# Substitutions in an antibody Fv against ribosomal protein L7

The target is 50S ribosomal protein L7 from Ruminococcus.

Target sequence: MRRWNMHYRQNWQGILSICRKAGKLAMGLEPTKDAMYCGTVSGVLVASDASAKTRKEAAFYCGQAQVPCLELAFTKADFAQMIGRGSGVLAICDDGFFRKMQLLAEQEKQEPRGEA

Starting Fv, numbered sequentially along each chain: VH: EVQLQQSGAELVRPGASVKLSCTTSGFIYSELIIHWVKQRPEQGLEWIGRLAGRDGNTKYDPKFQGKATITVDTSSNTAYLHLSSLTSEDTAVYYCDGRDLDDPPDYWGPGTSVTVSS VL: DIVMTQSPSSLTVTTGEKVTMTCKSSQSLALNIYGTNLLTWYQQKPGQSPKLLIYWASNRYSGVPDRFTGSGSGTDFTLSISGVQAEDLAVYYCQNLYRPPFTFGAGTKLELK

In silico complex, binder last:
């Protein structure tokens, strides 16, 4: 593992774990849709290995619910490691948590990913 | 056919409050997100906020915080926009806009004209 | 807040001409999945409610004539009308649907000679 990626991953694990413990994390497409009907979703995270069907459905419902959608470099297995259960789709049901996640996602775009 | 019906025109004095209604005949409000939009001719369209019909959860543009309150009465399938402490800046047409998660279209009400006059 | 900037503020054209109007957002409206852009175009004819024309930047709503084309991505969006008709007299608005507040552009008024 590269050193700069360990800090980024640990920050994500920290915020995701707190979000789950606070009851602000919905896991899976159907729980995400249920939260969208309630108007509680601030944003959606999609795993890098989500199926084409799951990615298409996530994009559709995020468009309809008018919420941001972030595709992350983390796999379903990475999410399972961080928060105890893996899913292709996670709903973040808190504006504060999601804003912080957006800032973390912008940090990834500004940092080296490694070399070819 | 899904239709949103809005209450009639309002002529009100500065400092008063007004409550505008938006009734649907084709949806159960638990399946809709209701948006409210203000239109003044010089300002165009301004998004006020929205209410999720299932839980009554709301979000507002910060500049309407304290001015606007969106509520729902599920027994009558009616959403409301309450405007307080009216000034001439509140003279506008107010639209409701209903959106469904499973269907791309949105459904606009006909608008309610509010005129704030001394 | 995401600021939506439309240009031009007005256009005067003759029927049959092609018109192009733009909408720029202060932030990307892309979901970063499937390239979906949460930008909507509305048409508002005099005395009427806004009417949906284009959703997700480029998808024509059912019943909208083929002469209306939405395009663009990220922060730069375009609405084109090929062969303007008399019934196209309206103000055209773009709206950010990426995140609240769901801001509108100031509009482009289309007038016919």
């Amino acid at each position: 593992m590269r050193r700069w990626n360990m800090h980024y991953r640990q920050n994500w694990q920290g915020i995701l774990s707190i979000c789950r413990k606070a009851g602000k994390l919905a896991m899976g497409l159907e729980p995400t849709k249920d939260a969208m009907y309630c108007g509680t979703v601030s944003g959606v995270l999609v795993a890098s290995d989500a199926s084409a069907k799951t990615r298409k459905e996530a994009a559709f419902y995020c468009g309809q619910a008018q919420v941001p959608c972030l595709e992350l470099a983390f796999t379903k297995a990475d999410f399972a490691q961080m928060i105890g259960r893996g899913s292709g789709v996670l709903a973040i049901c808190d504006d504060g948590f999601f804003r912080k996640m957006q800032l973390l996602a912008e940090q990834e775009k500004q940092e080296p990913r490694g070399e070819a | 056919e899904v239709q949103l019906q809005q209450s009639g025109a309002e002529l009100v004095r500065p400092g008063a409050s007004v409550k505008l209604s938006c009734t649907t005949s084709g949806f159960i409000y638990s399946e809709l997100i209701i948006h409210w939009v203000k239109q003044r001719p010089e300002q165009g369209l301004e998004w006020i906020g929205r209410l999720a019909g299932r839980d009554g959860n709301t979000k507002y543009d910060p500049k309407f915080q304290g001015k606007a309150t969106i509520t729902v009465d599920t027994s009558s399938n009616t959403a409301y926009l309450h405007l307080s402490s009216l000034t001439s800046e509140d003279t506008a047409v107010y639209y409701c806009d209903g959106r469904d998660l499973d269907d791309p279209p949105d459904y606009w009400g006909p608008g309610t004209s509010v005129t704030v006059s001394s | 807040d995401i600021v939506m900037t439309q240009s031009p503020s007005s256009l005067t054209v003759t029927t049959g001409e092609k018109v192009t109007m733009t909408c720029k957002s202060s932030q990307s409206l892309a979901l970063n999945i499937y390239g979906t852009n949460l930008l909507t175009w509305y048409q508002q004819k005099p005395g009427q409610s806004p009417k949906l024309l284009i959703y997700w930047a480029s998808n024509r709503y059912s019943g909208v004539p083929d002469r209306f084309t939405g395009s663009g991505s990220g922060t730069d969006f375009t609405l084109s009308i090929s062969g303007v008709q008399a019934e196209d007299l309206a103000v055209y608005y773009c709206q950010n649907l990426y995140r609240p507040p769901f801001t509108f552009g100031a509009g482009t008024k289309l007038e016919l000679k």

Every structure and every effect on binding described here comes from computation, not from experiment.

## Candidate 1: VL p.Ile33Leu

VL Ile33, in CDR-L1, packs against target Val46, Arg55, Ala59 and Cys69. With leucine there, predicted affinity is about the same, so the starting design remains the parent sequence, the best so far. Leucine rests against target Glu71 instead, which suggests that this site can accommodate a small hydrophobic group in more than one way.

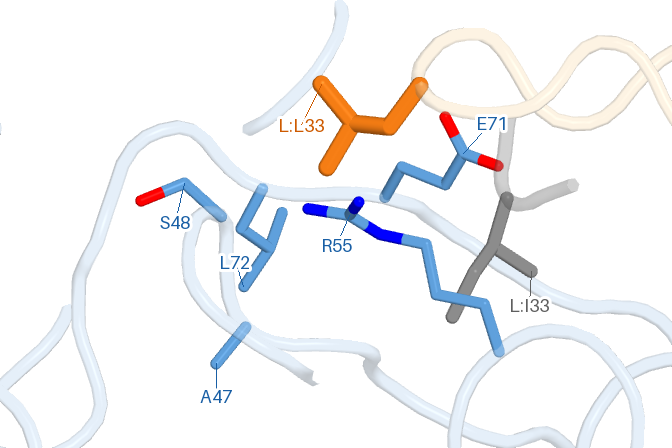
VL p.Ile33Leu near target Arg55, Glu71 and Leu72, with the old side chain gray, the new one orange and the target blue. These views use one predicted model apiece and draw its polar contacts as dashes; the text follows the consensus of the predictions, so the two can differ.

## Candidate 2: VL p.Thr36Met

VL Thr36 only grazes target Ala59. Methionine leaves the modelled interaction essentially unchanged and is not kept. It does pack on Ala59, but a little extra contact at the rim apparently adds little.

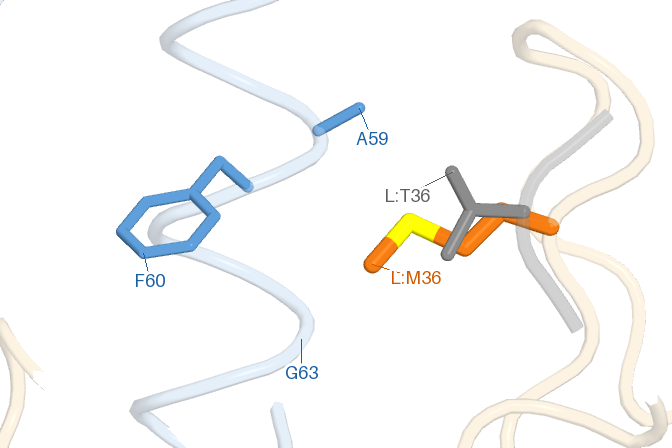
VL p.Thr36Met beside target Ala59, Phe60 and Gly63.

## Candidate 3: VH p.Asn57Gly/p.Arg99Lys and VL p.Leu31Asn

VH Asn57 lies against target Gly39, VH Arg99 against Gln66, and VL Leu31 against Ala59, Cys62, Pro68 and Cys69. This candidate is predicted to bind far more weakly and is dropped. No reliable docking emerges to show which substitution matters, though glycine might loosen CDR-H2.

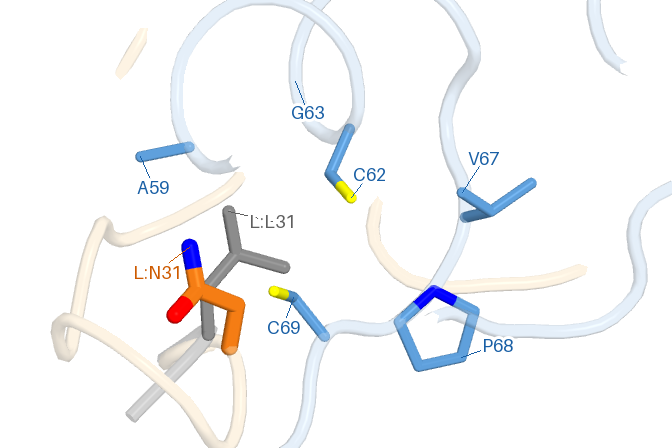
VL p.Leu31Asn among target Ala59, Cys62, Pro68 and Cys69.

## Candidate 4: VH p.Leu101Thr

VH Leu101, in CDR-H3, nestles among target Met36, Tyr37, Gln64 and Ala65, and its backbone hydrogen-bonds to Gln64. Threonine is predicted to weaken binding sharply, so leucine stays. The complex can no longer be modelled with confidence. A shorter, more polar side chain probably fills this largely hydrophobic hollow poorly.

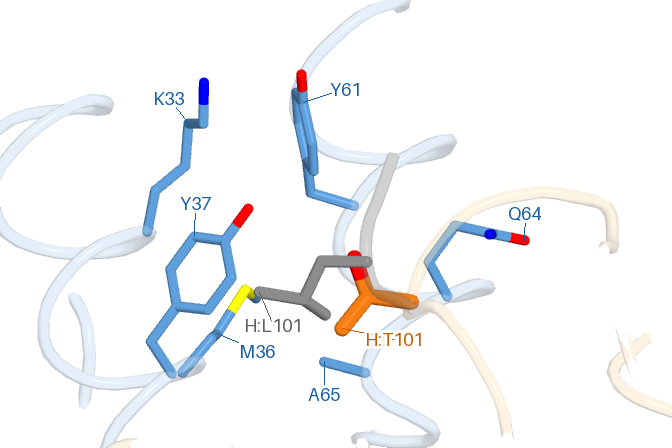
VH p.Leu101Thr among target Met36, Tyr37, Tyr61, Gln64 and Ala65.

## Candidate 5: VH p.Ile33Met/p.Asp55Ser

VH Ile33 brushes target Met36 and Tyr37, while VH Asp55 packs on Cys38. The modelled interaction gets stronger, and this becomes the parent sequence. Met33 remains marginal, but Ser55 adds a hydrogen bond to the Cys38 backbone. A small neutral hydroxyl may suit that spot better than a carboxylate, although neither substitution is tested alone.

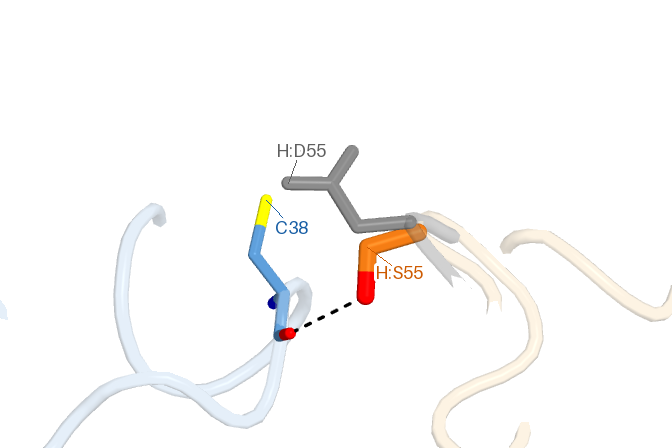
VH p.Asp55Ser beside target Cys38.

## Candidate 6: VH p.Ser55Gln/p.Asn57Tyr/p.Asp100Glu

VH Ser55 and Asn57 both hydrogen-bond to the backbone of target Cys38, and the backbone of VH Asp100 bonds to Gln64. Predicted affinity is much lower with these replacements, and the parent sequence stands. The model finds no convincing arrangement. All the new side chains are larger, so crowding where the loops approach the target closely is plausible.

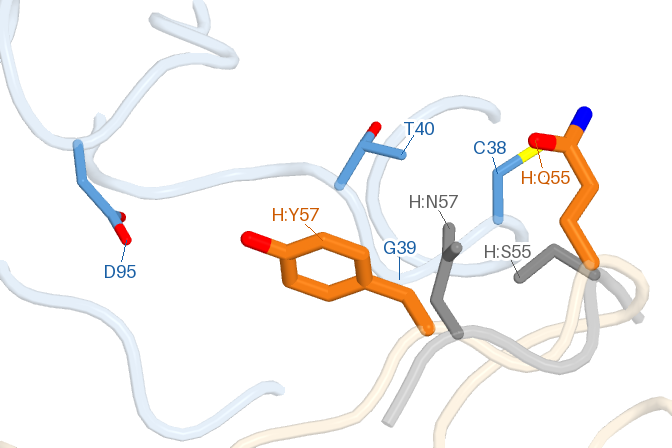
VH p.Ser55Gln/p.Asn57Tyr near target Cys38, Gly39 and Thr40.

## Candidate 7: VH p.Leu101Phe and VL p.Leu38Lys/p.Leu97Ala/p.Tyr98Asp

VH Leu101 sits in its hollow by target Tyr37 and Tyr61. VL Leu38 covers target Gly63, VL Leu97 packs on Gln66, and VL Tyr98 skims Gln66 and Pro68. The modelled interaction gets far weaker, and nothing is carried forward. With the placement uncertain, the cause is too: phenylalanine may overfill the hollow, or the new charges may be costly to bury.

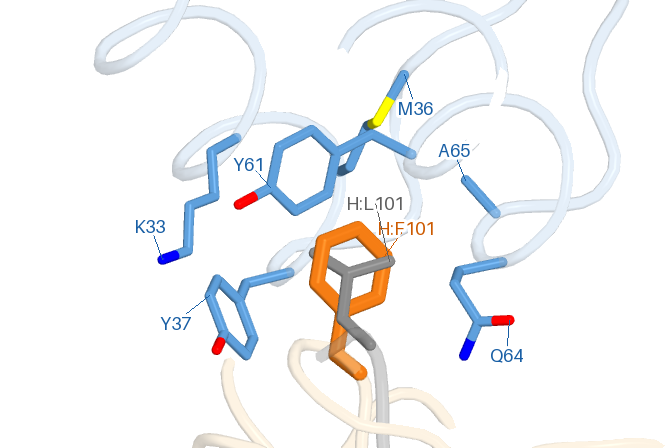
VH p.Leu101Phe among target Met36, Tyr37, Tyr61 and Gln64.

## Candidate 8: VL p.Phe102Tyr

VL Phe102, in CDR-L3, packs on target Gln66. Tyrosine is predicted to strengthen binding and joins the parent sequence. The ring keeps its contact, the backbone of VL Leu97 gains a hydrogen bond to Gln66, and VL Leu31 loses touch with target Cys69. The added hydroxyl probably suits the polar surroundings of the glutamine.

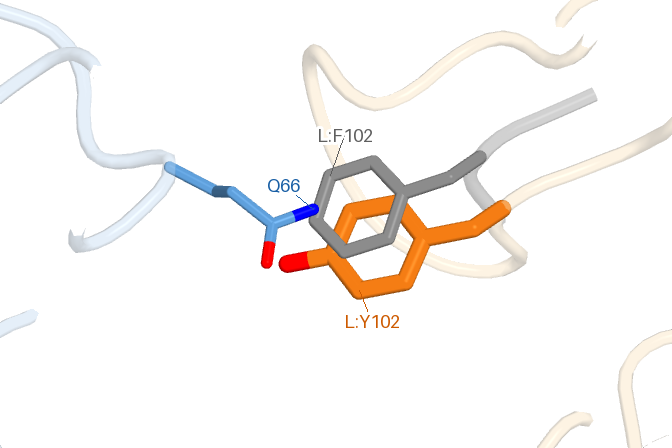
VL p.Phe102Tyr beside target Gln66.

## Candidate 9: VL p.Leu31Asn/p.Ile33Val/p.Tyr34Glu

In the parent sequence, VL Leu31 touches target Cys62, and VL Ile33 touches Val46, Ala59, Cys69 and Glu71. VL Tyr34 lies along Arg55, Lys56 and Ala59, hydrogen-bonding to the Lys56 backbone. The candidate is predicted to bind more tightly, and all three substitutions are kept.

Asn31 packs on target Pro68 and Cys69 and bonds to the Cys69 backbone, while VL Asn32 pairs with Cys69 backbone to backbone. Val33 adds contact with Arg55 and Leu70, and Glu34 forms a salt bridge with Arg55. Elsewhere, VH Arg99 gains a hydrogen bond to Gln66, VL Leu97 loses its own, and VH Arg54 loses a salt bridge with Asp34. CDR-L1 seems to fit the target's strand and basic helix better, though the credit cannot be divided. Asn31 is evidently acceptable here, despite its presence in candidate 3.

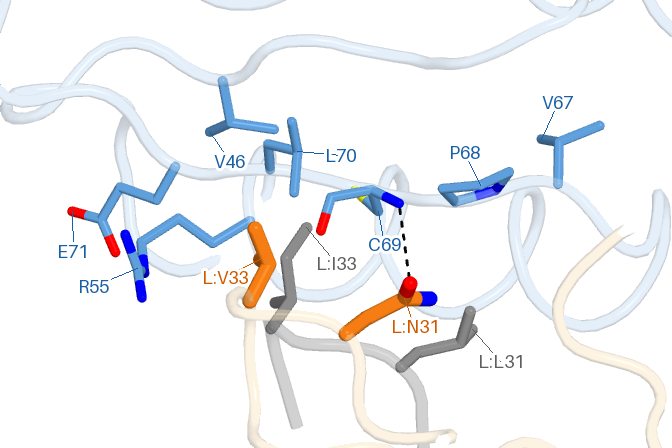
VL p.Leu31Asn/p.Ile33Val near target Val46, Arg55, Pro68, Cys69 and Glu71.

## Candidate 10: VL p.Asn31Leu/p.Glu34Asp/p.Leu38Asp

VL Asn31 bonds to the backbone of target Cys69, VL Glu34 pairs with Arg55, and VL Leu38 covers Gly63. These substitutions are predicted to weaken binding greatly and are discarded. No dependable complex results. Leu31 was tolerated earlier, so suspicion falls more on the shorter reach of Asp34 or on placing a charge against Gly63.

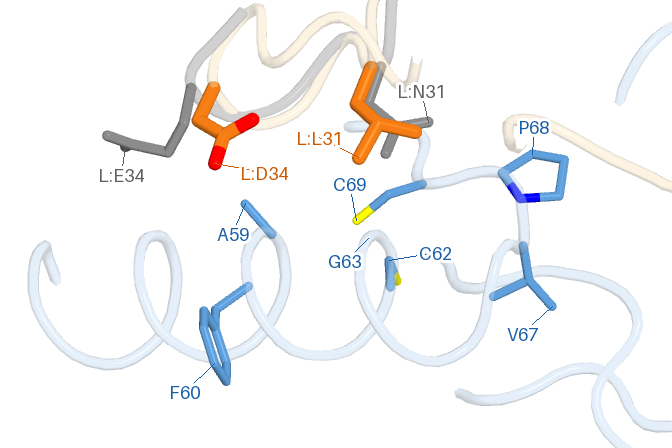
VL p.Asn31Leu/p.Glu34Asp near target Ala59, Cys62, Pro68 and Cys69.

## Candidate 11: VL p.Asn32Thr

VL Asn32 pairs its backbone with that of target Cys69 and packs on Leu70. Threonine makes no clear difference to predicted affinity and is not adopted. It preserves the pairing and trades the Leu70 contact for a hydrogen bond to the Glu71 backbone, apparently an even exchange.

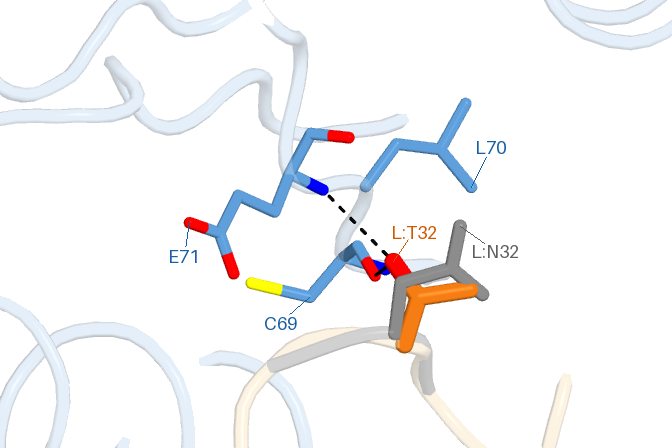
VL p.Asn32Thr along target Cys69, Leu70 and Glu71.

## Candidate 12: VH p.Arg99Thr/p.Pro104Ile and VL p.Leu97Ser

VH Arg99 hydrogen-bonds to target Gln66, VL Leu97 packs on the same residue, and VH Pro104 hardly reaches Gln64. The modelled interaction holds about level, so the parent sequence is unchanged. Thr99 makes no lasting contact, Ile104 stays peripheral, and Ser97 still touches Gln66. VL Asn31 and Val33 also lose some contacts. The contacts do not explain why these losses cost so little, but Arg99 appears replaceable.

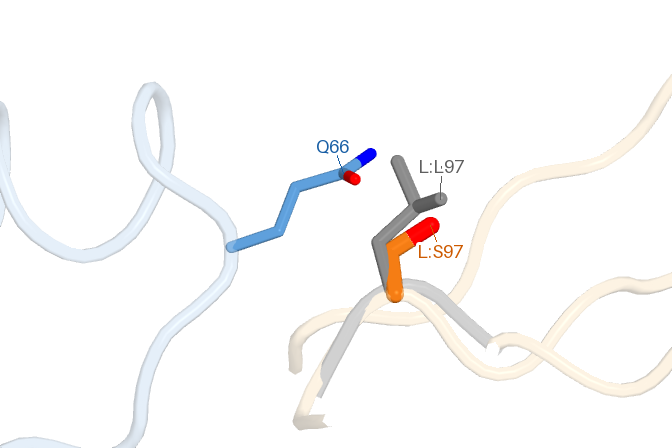
VL p.Leu97Ser beside target Gln66.

## Candidate 13: VH p.Lys59Leu/p.Leu101Pro/p.Asp102Asn/p.Pro104Asn

VH Lys59 forms a salt bridge with target Asp95, VH Leu101 fills its hollow, VH Asp102 hydrogen-bonds to Tyr37 and Tyr61, and VH Pro104 grazes Gln64. Predicted affinity is far lower, and the candidate is set aside.

Leu59 loses the salt bridge, Pro101 and Asn102 only pack on Tyr37, and Asn104 remains marginal. The backbone bonds from VH Asp100 to Gln64 and from VL Asn32 to Cys69 also disappear. Proline may both empty the hollow and distort CDR-H3, consistent with the other replacements of Leu101, but it is not isolated here.

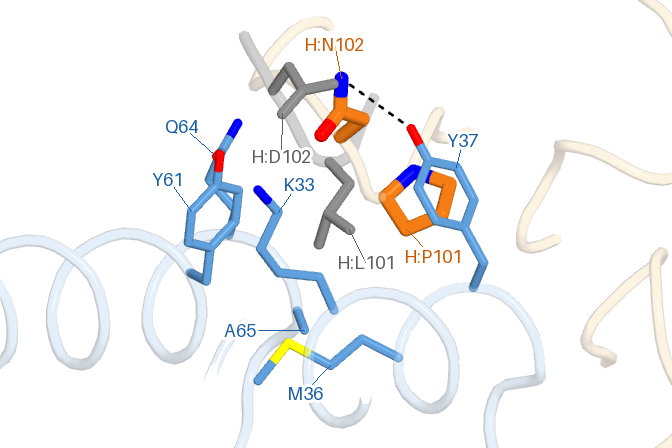
VH p.Leu101Pro/p.Asp102Asn near target Met36, Tyr37, Tyr61 and Gln64.

## Candidate 14: VH p.Glu31Arg/p.Asp103Lys and VL p.Asn32Thr/p.Leu97Ser

VH Glu31 packs on target Tyr37, and the backbone of VH Asp103 bonds to Gln64. VL Asn32 lies along Cys69 and Leu70, and VL Leu97 rests on Gln66. Together the substitutions are predicted to strengthen binding, making this the parent sequence.

Arg31 and Lys103 keep their predecessors' contacts, Thr32 again bonds to the Glu71 backbone, and Ser97 now hydrogen-bonds to Gln66. VH Arg54 regains its salt bridge with target Asp34, while VH Arg99 loses its bond to Gln66 and some packing slips elsewhere. Both VL substitutions appeared in earlier neutral candidates, so the gain may come from the VH charge reversals or from the combination.

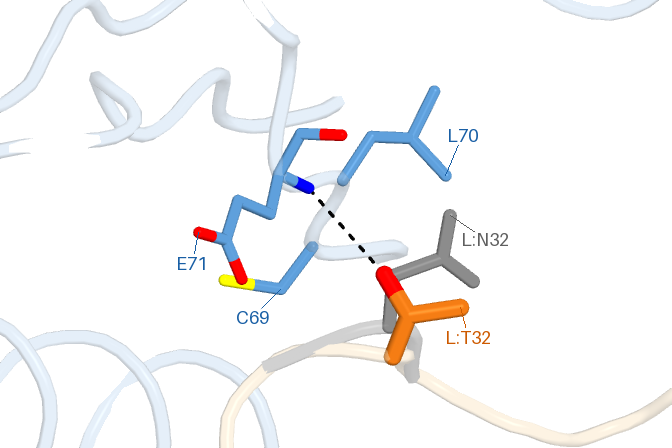
VL p.Asn32Thr along target Cys69, Leu70 and Glu71.

## Candidate 15: VL p.Leu38Pro/p.Ser97Phe/p.Arg99Phe

VL Leu38 covers target Gly63, and VL Ser97 bonds to Gln66. VL Arg99 packs on Pro68, close to the like charge of the target's own Arg99. This candidate is predicted to bind more weakly and is not kept.

Pro38 loses contact, Phe97 packs on Gln66 and Val67 without a hydrogen bond, and Phe99 rests against target Arg99. The salt bridge from VH Arg54 also breaks. Any relief of charge repulsion seems outweighed by these losses.

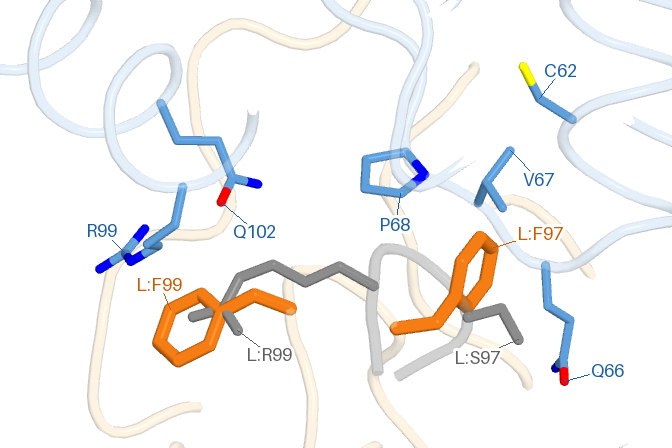
VL p.Ser97Phe/p.Arg99Phe near target Gln66, Val67, Pro68 and Arg99.

## Candidate 16: VH p.Lys59Asn/p.Lys103Leu and VL p.Trp56Asp/p.Ser97Asn

VH Lys59 pairs with target Asp95, and the backbone of VH Lys103 bonds to Gln64. VL Trp56 lies across Phe60, Gly63 and Gln64, and VL Ser97 bonds to Gln66. Predicted affinity barely moves, and the parent sequence is retained.

Leu103 and Asn97 preserve the hydrogen bonds, whereas Asn59 and Asp56 make no steady contact. VH Leu101 and Asp102 gain packing on target Met36 and Tyr61, respectively. That may compensate, or the lost salt bridge and tryptophan contacts may contribute less than they appear to.

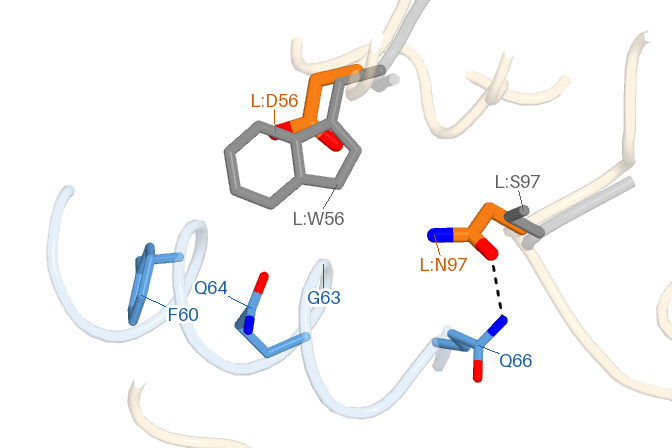
VL p.Trp56Asp/p.Ser97Asn near target Phe60, Gly63, Gln64 and Gln66.

## What the predictions favor

Candidate 14 is the best design overall, with a confidently modelled interface and a predicted affinity far higher than at the start. It carries VH p.Glu31Arg/p.Ile33Met/p.Asp55Ser/p.Asp103Lys and VL p.Leu31Asn/p.Asn32Thr/p.Ile33Val/p.Tyr34Glu/p.Leu97Ser/p.Phe102Tyr.

Final Fv: VH: EVQLQQSGAELVRPGASVKLSCTTSGFIYSRLMIHWVKQRPEQGLEWIGRLAGRSGNTKYDPKFQGKATITVDTSSNTAYLHLSSLTSEDTAVYYCDGRDLDKPPDYWGPGTSVTVSS VL: DIVMTQSPSSLTVTTGEKVTMTCKSSQSLANTVEGTNLLTWYQQKPGQSPKLLIYWASNRYSGVPDRFTGSGSGTDFTLSISGVQAEDLAVYYCQNSYRPPYTFGAGTKLELK

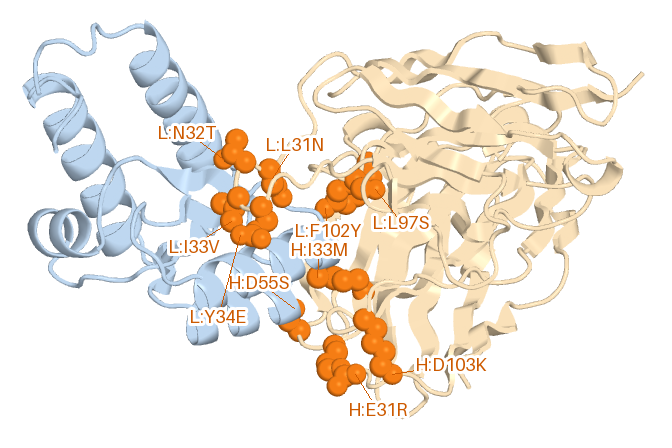
The final complex, with the target pale blue, the Fv pale orange and the side chains that differ from the start as orange spheres.

The predictions favor leucine at VH 101, in the hollow by target Tyr37, Gln64 and Ala65, with VH Asp102 bonding to Tyr37 and Tyr61. Around target Gln66 they favor hydrogen-bonding groups: VH His35, a small polar residue at VL 97, and VL Tyr102, which bonds to the Gln66 backbone in the final model.

Exposed target backbone appears to suit compact polar residues, with VH Ser55 and Asn57 at Cys38, and VL Asn31 and Thr32 along Cys69 to Glu71. A small hydrophobic residue fits VL 33, and glutamate fits VL 34 near target Arg55 and Lys56, although its salt bridge does not persist in the final model. VH 59, 99 and 103 and VL 56 seem more forgiving.

The clearest thing to avoid is replacing VH Leu101, since every candidate that does so is predicted to bind far more weakly. On evidence from combined substitutions only, the predictions also disfavor bulky residues at VH 55 and 57, and a charge or proline at VL 38, where leucine covers target Gly63.